# An antibody Fv against a Comamonas thiooxydans fimbrial protein

The binder covers a surface of this fimbrial protein formed by a short helix, neighbouring strands and loops, where charged side chains mingle with exposed hydrophobic ones. All structures and effects described here are computed; none is measured.

Target: MPTCKLNTPLVPVSLDSISASDLMDNGKGPWKDFSLSLACAGGDIGTSTRMFVVFSDAQNPANRSTTLSLSEDSVAKNVGIEIQRENEELVSFGPESGEVNQWMVGEFGNEPVNIKLKARYTWTSLVQEPTPGSANADATFVISYK

Starting design: VH: DVQLQESGPSLVKPSQTLSLTCSVTGDGVTNLDISWIRKFPGNRLEYMGYVLSSGNTYYNPSLKSRISITRDTSKNQYYLDLNSVTTEDTATYYCANKNLRYWGQGTLVTVSA VL: DIVLTQSPATLSVTPGNSVSLSCRASQSINDKLHWYQQKSHESPRLLIKFASTLVSGIPSRFSGSGSGTDFTLSINSVETEDFGMYFCQQSYELPLTFGGGTKLEIK

A model of the two together, with the target as the first chain:
């Protein structure tokens, strides 16, 4: 049965800066592309396995929404982060043990897998302004196979 | 730039469902937060509700259970359904972003027998 | 719901003169009041956000003031393209609400 590993232990994503005023006007920041690059091995020739992924909010492990929480040391308020899948659905966060909010990436064998994603800032309140400052966040992910 | 445009029938009979579409085009436009607003004859504006990028909705209590706001993320389209309309639902209907900064052009819907 | 009362309902002005439009909220809304212009057959256009912040691209002859319950939109030296309807809108709580409007017309 094939398994995959991330090519690096971390995937940093640097979103472009946006002013609080522009975030209010647009509601959303611009998308920034990123990907999870996985090396896969251990499968038999001519076979494939289904891969599933779940993302977890590191700051708030109970989060099941589509808005990633900012880290505790972030200064900005009323700002969060959204992650979009290649099919244009937003990632919903789930537990690290979990089948809740996991999605099927695809079938794979021993070839590399590249999970294409996008991230952006989002204004999280209708009535409270976003405030300026650092806006950092962390997510973890779990890969499972069937 | 983001552009919003409303479409749908201009005439609806009483007791039917009014159904409108907001089509969104431009750069970076997937999974937006969209509001619906209407303007009655006599220039009164009413906020109807929203759908967020998460899929969560808010409906103005004045519309009770008559309103439904939905979306199709693959089409970048957002939908307004208003059930059981009367002539008092005659208005120009707008879609806008969440904080009402950017508006569509509006579509007049007349409810008459 | 928060009620916004605009006055006067109609304001006639000769181009070149200055005007002030009033919006009064039924409760304090801090600075969460926004001003829109709507000309015939057009959608609303945001002029002022958060009581006094001029929106990018809006002429500097427009200004806003006030906080709490009483708000004013001022237009210095009114130009012919300024005639139309003006609405205030609050974002303090849901549902968002609008004033009844002031019609600015040529004298």
């Amino acid at each position: 049965m094939p398994t995959c590993k991330l090519n690096t232990p971390l995937v940093p994503v640097s979103l472009d800066s946006i002013s609080a005023s522009d975030l209010m006007d647009n509601g959303k920041g611009p998308w920034k592309d990123f990907s999870l690059s996985l090396a896969c091995a251990g499968g038999d020739i001519g076979t494939s396995t289904r891969m599933f992924v779940v993302f977890s909010d590191a700051q708030n492990p109970a989060n099941r929404s589509t808005t990633l929480s900012l880290s505790e040391d972030s200064v900005a308020k009323n700002v969060g982060i959204e992650i979009q899948r290649e099919n244009e659905e937003l990632v919903s966060f789930g537990p690290e043990s979990g089948e809740v909010n996991q999605w099927m990436v695809g079938e794979f064998g021993n070839e590399p897998v590249n999970i294409k994603l996008k991230a952006r800032y989002t204004w999280t309140s209708l009535v409270q302004e976003p405030t300026p400052g650092s806006a950092n966040a962390d997510a973890t992910f779990v890969i499972s196979y069937k | 730039d983001v552009q919003l445009q409303e479409s749908g029938p201009s005439l609806v009979k009483p007791s039917q469902t009014l159904s409108l579409t907001c089509s969104v085009t431009g750069d970076g436009v997937t999974n937006l937060d969209i509001s619906w607003i209407r303007k009655f004859p006599g220039n009164r504006l009413e906020y109807m509700g929203y759908v967020l990028s998460s899929g969560n909705t808010y409906y103005n209590p004045s519309l009770k259970s008559r309103i439904s706001i939905t979306r199709d993320t693959s089409k970048n389209q957002y939908y307004l359904d208003l059930n059981s309309v009367t002539t008092e639902d005659t208005a120009t209907y707008y879609c806008a972003n969440k904080n009402l900064r950017y508006w569509g052009q509006g579509t007049l819907v007349t409810v008459s027998a | 719901d928060i009620v916004l009362t605009q006055s006067p309902a109609t304001l006639s002005v000769t181009p070149g003169n200055s005007v002030s439009l009033s919006c009064r909220a039924s409760q304090s809304i801090n600075d969460k009041l926004h001003w829109y212009q709507q000309k015939s057959h057009e959608s609303p256009r945001l002029l002022i956000k958060f009581a006094s912040t001029l929106v990018s691209g809006i002429p500097s002859r427009f200004s806003g003031s006030g906080s709490g319950t009483d708000f004013t939109l001022s237009i210095n030296s009114v130009e012919t393209e300024d005639f139309g309807m003006y609405f205030c809108q609050q974002s303090y709580e849901l549902p968002l609400t609008f004033g009844g409007g002031t019609k600015l017309e040529i004298k």

Binder residues are marked VH or VL and numbered sequentially along each chain; unmarked residues belong to the target. Each round edits the reference, the best design so far.

## CDR-H3 and CDR-L3

Round 1 tests VH Gly28Tyr + VH Lys98Tyr + VL Tyr92Glu. VH Lys98, in CDR-H3, hydrogen-bonds to the Trp123 and Ser125 backbone and lies against Trp123 and Leu126. VH Gly28 grazes Trp31 and Arg120, and VL Tyr92 grazes Val127. Predicted binding is greatly diminished. No reliable complex emerges, perhaps because tyrosine cannot reproduce the lysine's backbone bonds.

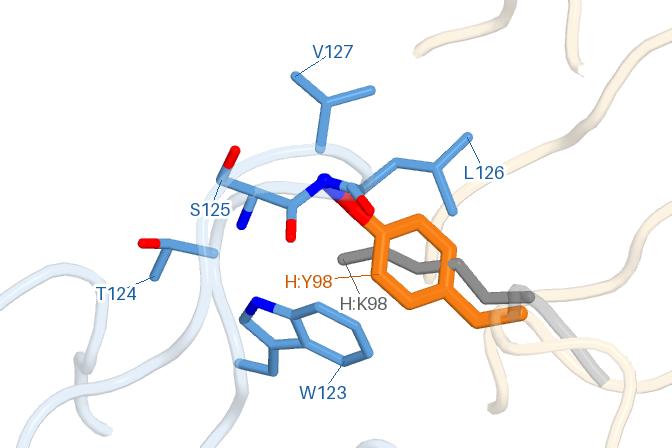
VH Lys98Tyr beside target Trp123 to Val127, with the old side chain gray, the new one orange and target residues blue. The close-ups each come from a single predicted structure, whose polar contacts are dashed; a bond that most other predictions lack is treated as absent in the text.

Round 2 tests VH Asn99Ser + VL Tyr92Glu + VL Glu93Gln. VH Asn99 bonds to the Met24 backbone and rests on Trp123, while both CDR-L3 residues skim Val127. With these edits included, the binder is expected to outbind the reference, and all are carried forward. VH Ser99 bonds to the backbone of both Met24 and Asp25, although VH Lys98 and VL Leu96 lose their packing against Leu126. A small hydroxyl may suit the helix backbone, but its contribution is not isolated.

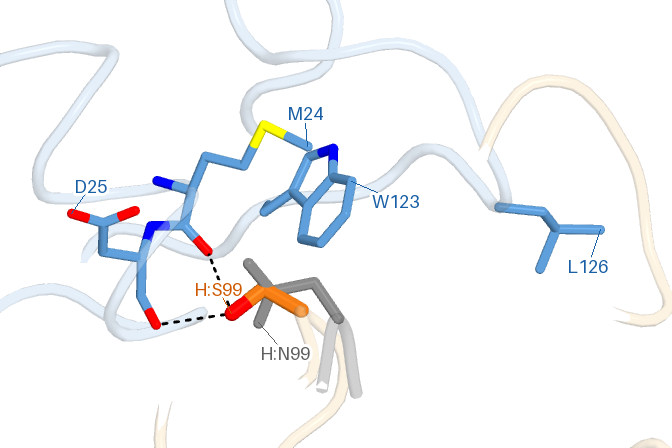
VH Asn99Ser near target Met24, Asp25 and Trp123.

## The strands and flanking contacts

Round 3 tests VH Tyr50Met + VH Ser53Asn + VH Arg101Lys. In CDR-H2, VH Tyr50 contacts Leu126 and VH Ser53 hydrogen-bonds to Lys28 and Glu82; VH Arg101 rests against Asp25. With these in place, the binder underperforms the reference in the prediction. VH Met50 keeps Leu126, VH Leu52 joins it, and VH Lys101 gains a salt bridge to Asp25. VH Asn53 reaches Leu90 but drops the Lys28 bond, a loss that may outweigh the gains.

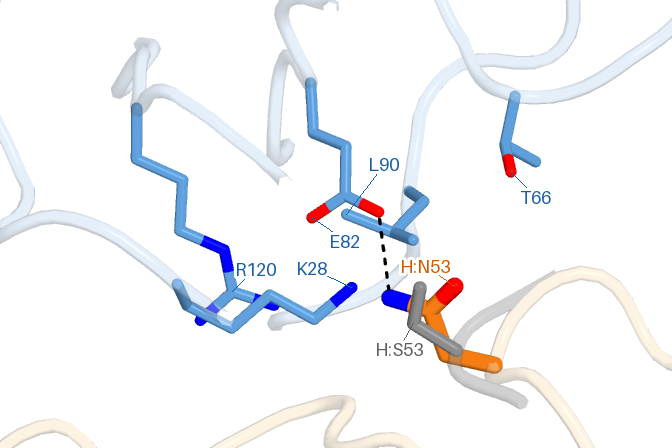
VH Ser53Asn near target Lys28, Glu82 and Leu90.

Round 4 tests VH Asn31Asp + VL Lys49Tyr. VH Asn31, in CDR-H1, bonds to Gln84, Arg120 and the Glu88 backbone, and touches Leu90. The framework residue VL Lys49 bonds to Ser21 and pairs with Asp25. Per the model, binding moves sharply downward, leaving no dependable pose. Placing an acid near Glu88 and removing the countercharge to Asp25 are both plausible causes.

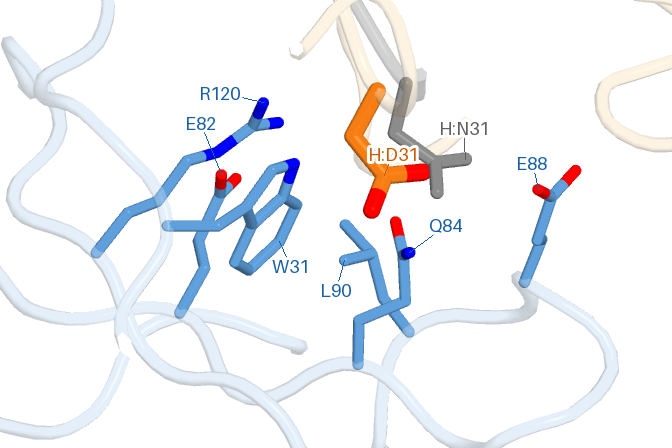
VH Asn31Asp, overlaid on the earlier pose, near target Gln84, Glu88 and Arg120.

Round 5 tests VH Gly28Gln + VH Asp33Ser + VH Lys98His. VH Gly28 borders Trp31, VH Asp33 forms a salt bridge with Lys28, and VH Lys98 holds the Trp123 and Ser125 backbone. These changes greatly decrease predicted affinity, and the binder's placement becomes uncertain. Serine cannot supply the charge pair, and histidine may be too short to replace lysine.

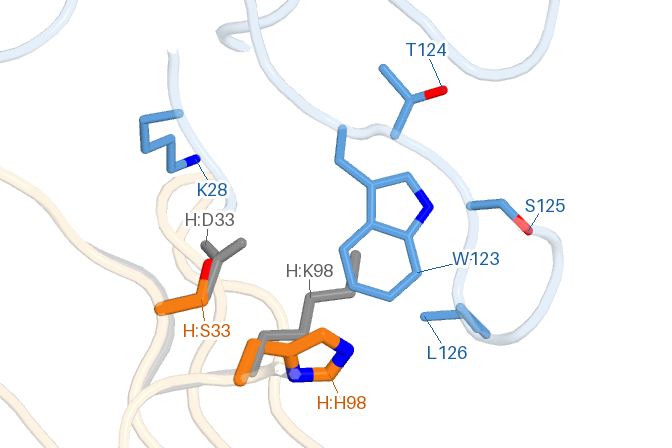
VH Lys98His + VH Asp33Ser, overlaid on the earlier pose, near target Lys28, Trp123 and Ser125.

Round 6 tests VH Asn31Ser + VH Tyr50Pro + VH Lys98Arg, at residues facing Gln84 and Glu88, Leu126, and Trp123, respectively. The computed effect is about neutral, and the reference stays. VH Ser31 gives up the Gln84 and Glu88 bonds, while VH Arg98 preserves the lysine's backbone bonds, as a long, basic donor might. VH Pro50 mostly withdraws from Leu126, which VH Leu52 now meets. Gains and losses may cancel.

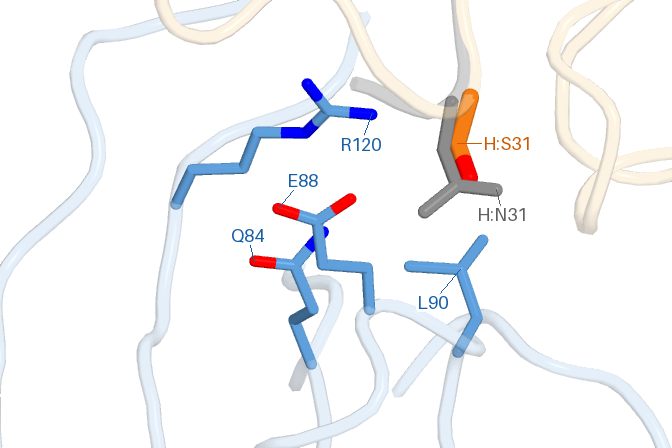
VH Asn31Ser near target Gln84, Glu88, Leu90 and Arg120.

## The helix and surrounding loops

Round 7 tests VH Gly28Ser + VH Ser54Asp + VH Tyr102Lys. VH Gly28 and VH Ser54 lightly touch Trp31 and Thr66, respectively; VH Tyr102, in CDR-H3, lies against Asn26 and hydrogen-bonds to it. Modelled binding is much diminished, with no trustworthy pose. Losing the ring beside Asn26 may matter, as may losing the flexibility of VH Gly28, whose replacements always accompany other edits.

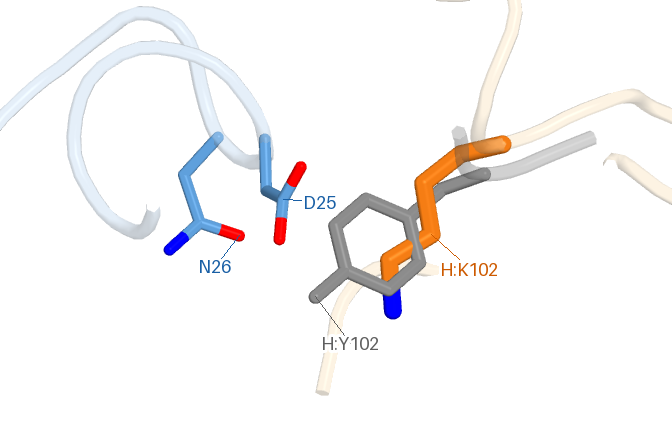
VH Tyr102Lys beside target Asp25 and Asn26.

Round 8 tests VH Asn31Val + VH Tyr102Thr, altering the partners of Gln84 and Asn26. With this pair included, the binder is expected to fall far short of the reference. The complex is unresolved. Since round 6 tolerates losing the side-chain bonds of VH Asn31, valine's branched, nonpolar shape or the missing tyrosine is a likelier explanation.

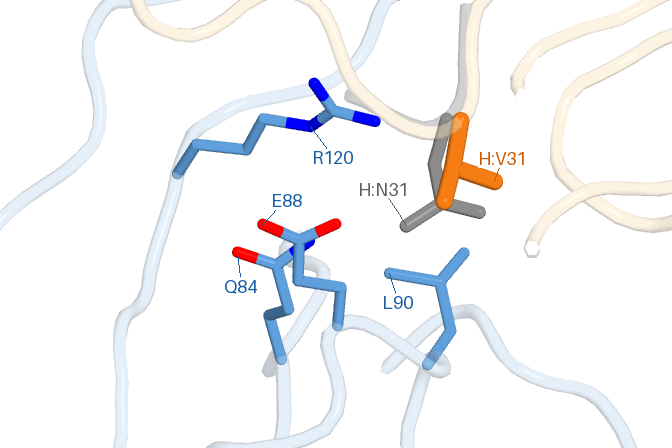
VH Asn31Val near target Gln84, Glu88 and Leu90.

Round 9 tests VH Asn97Leu + VH Ser99Asp + VL Leu94Phe. The CDR-H3 residues bond to the helix backbone at Met24 and Asp25, and VL Leu94 contacts Leu126. With these in place, the binder is predicted to underperform the reference badly. No credible arrangement results. Leucine's side chain cannot hydrogen-bond, and the new aspartate may repel Asp25.

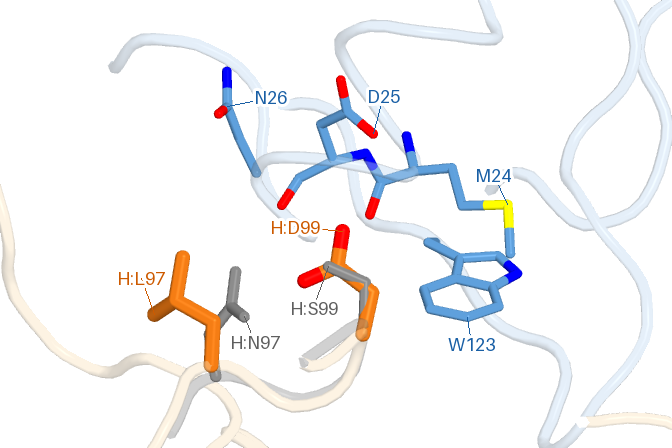
VH Ser99Asp + VH Asn97Leu, overlaid on the earlier pose, near target Met24, Asp25 and Asn26.

Round 10 tests VH Leu32Ile + VH Lys98Arg + VL Leu94Ile. VH Leu32 brushes Lys28 and Arg120, VH Lys98 grips the backbone around Trp123, and VL Leu94 meets Leu126. Per the model, binding moves steeply downward. VH Arg98 keeps the backbone bonds, VL Ile94 shifts to Val127, VH Ile32 leaves Arg120, and VH Tyr102 loses its Asn26 bond. Arginine is tolerated in round 6, casting suspicion on the isoleucines, but these modest shifts hardly explain so large a drop.

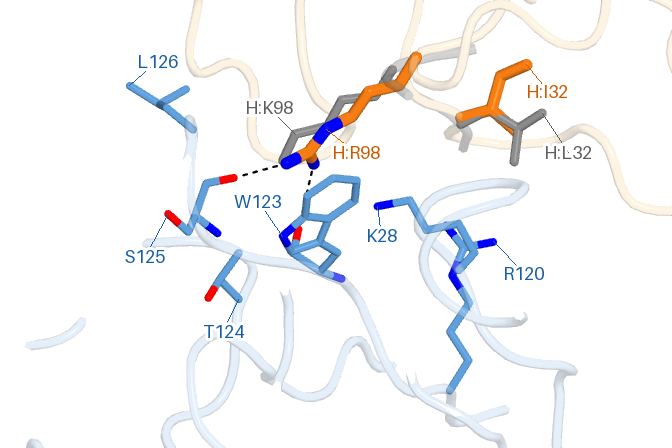
VH Lys98Arg + VH Leu32Ile near target Lys28, Arg120 and Trp123.

Round 11 tests VH Ser53Val + VH Asn97Arg + VL Phe50Ile. VH Ser53 bridges Lys28 and Glu82, VH Asn97 bonds to the Asp25 backbone, and VL Phe50, in CDR-L2, covers Met24 and Glu129. These changes markedly decrease computed affinity. VH Val53 trades its hydrogen bonds for contact with Leu90, VH Arg97 moves to Asn26, and VL Ile50 retains only Met24. As in round 3, nonpolar contact seems a poor substitute for the serine's bonding.

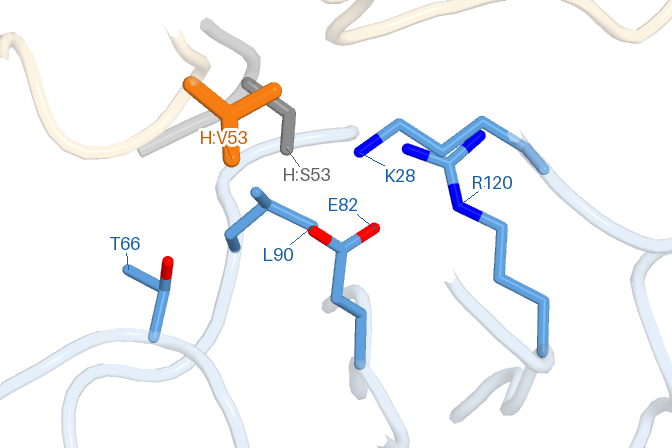
VH Ser53Val near target Lys28, Glu82 and Leu90.

Round 12 tests VH Thr30Ser + VH Asn97Arg + VH Ser99Lys. VH Thr30 bonds to Trp31, Gln84 and Arg120 and touches Glu88; the others hold the helix backbone. The predicted effect is strongly unfavorable, and no pose is well supported. Long, basic side chains may crowd the helix despite the nearby acidic Asp25.

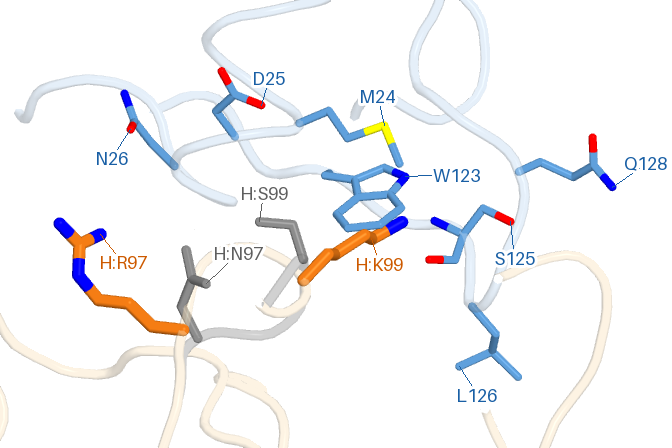
VH Ser99Lys + VH Asn97Arg, overlaid on the earlier pose, near target Met24, Asp25 and Asn26.

Round 13 tests VH Ser53Met + VH Asn97His + VH Tyr102Lys, replacing hydrogen-bond partners of Lys28 and Glu82, Asp25, and Asn26, respectively. Predicted binding is severely diminished. The model settles on no clear complex, possibly because several polar anchors are disturbed together.

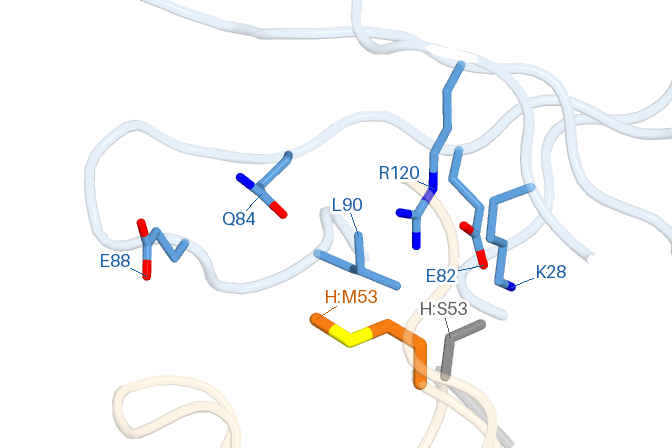
VH Ser53Met, overlaid on the earlier pose, near target Lys28, Glu82 and Leu90.

## The Leu126 loop

Round 14 tests VH Tyr50Pro + VL Glu92Gly. VH Tyr50 lies against Leu126, and VL Glu92 skims Val127. With both included, the binder is expected to outbind the reference by a wide margin, and it becomes the new reference. VH Pro50 only grazes Leu126 and VL Gly92 makes no lasting contact, but VH Leu52 and VH Lys98 now meet Leu126, and VL Leu94 adds Val127. Smaller residues may let this loop settle among aliphatic side chains. The proline also appears in neutral round 6, so neither edit earns sole credit.

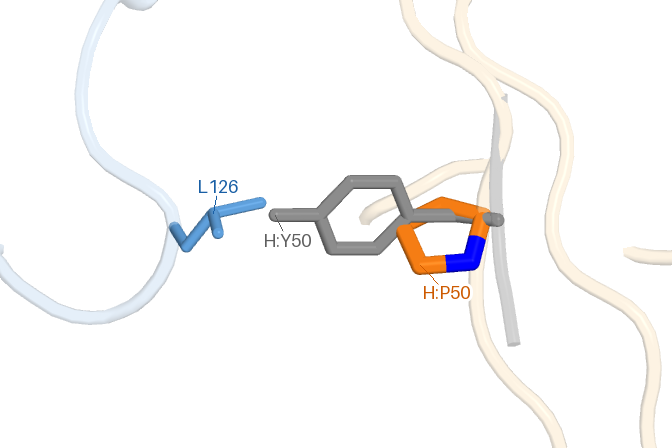
VH Tyr50Pro beside target Leu126.

Round 15 tests VH Lys98Trp + VL Lys32Ser. VH Lys98 bonds to the loop backbone and contacts Trp123 and Leu126; VL Lys32, in CDR-L1, forms a salt bridge with Glu129. With these in place, the modelled binder greatly underperforms the reference. VH Trp98 keeps the packing without the hydrogen bonds, and VL Ser32 merely brushes Val127. VH Tyr58 replaces VH Leu52 against Leu126. The lost polar contacts probably outweigh a new salt bridge between VH Arg101 and Asp25.

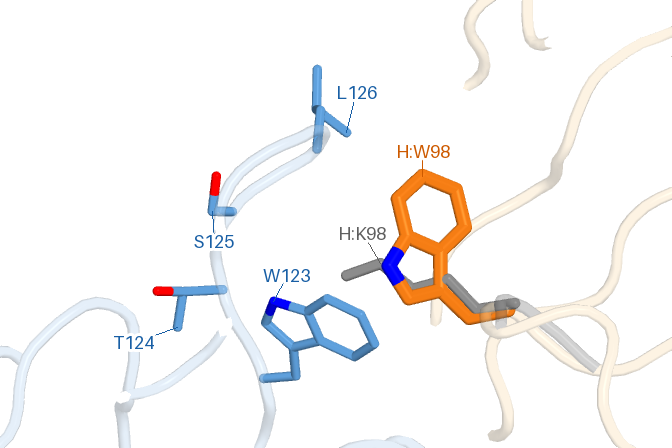
VH Lys98Trp beside target Trp123, Ser125 and Leu126.

## The interface as a whole

The best design comes from round 14 and carries VH Tyr50Pro + VH Asn99Ser + VL Tyr92Gly + VL Glu93Gln. Its predicted binding far exceeds that of the start, with a confidently modelled interface.

Final design: VH: DVQLQESGPSLVKPSQTLSLTCSVTGDGVTNLDISWIRKFPGNRLEYMGPVLSSGNTYYNPSLKSRISITRDTSKNQYYLDLNSVTTEDTATYYCANKSLRYWGQGTLVTVSA VL: DIVLTQSPATLSVTPGNSVSLSCRASQSINDKLHWYQQKSHESPRLLIKFASTLVSGIPSRFSGSGSGTDFTLSINSVETEDFGMYFCQQSGQLPLTFGGGTKLEIK

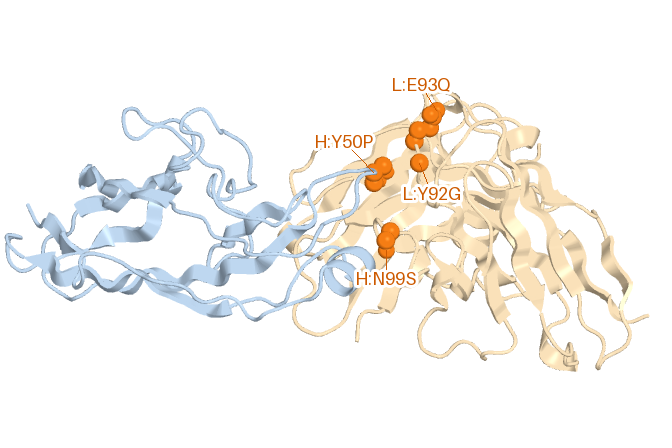
The final complex, with the target pale blue, the binder pale orange and side chains differing from the start as orange spheres.

Because the edits come in groups, preferences at single positions remain inferences. Against the strands, the predictions favor compact hydrogen-bonding residues: VH Thr30 and VH Asn31 at Gln84 and Arg120, and VH Ser53 between Lys28 and Glu82. At the helix they favor small polar side chains at VH 97 and 99, with VH Tyr102 beside Asn26 and VL Phe50 over Met24. The backbone of Trp123 and Ser125 appears to want a long, basic donor at VH 98, while Leu126 and Val127 suit leucines at VH 52 and VL 94, with small residues at VH 50 and VL 92.

The predictions also favor keeping the charge pairs of VH Asp33 with Lys28, VL Lys49 with Asp25, and VL Lys32 with Glu129. They argue against rings at VH 98, bulk at VH 53, 97 or 99, new acids facing Asp25 or Glu88, and trading hydrogen bonds for nonpolar contact.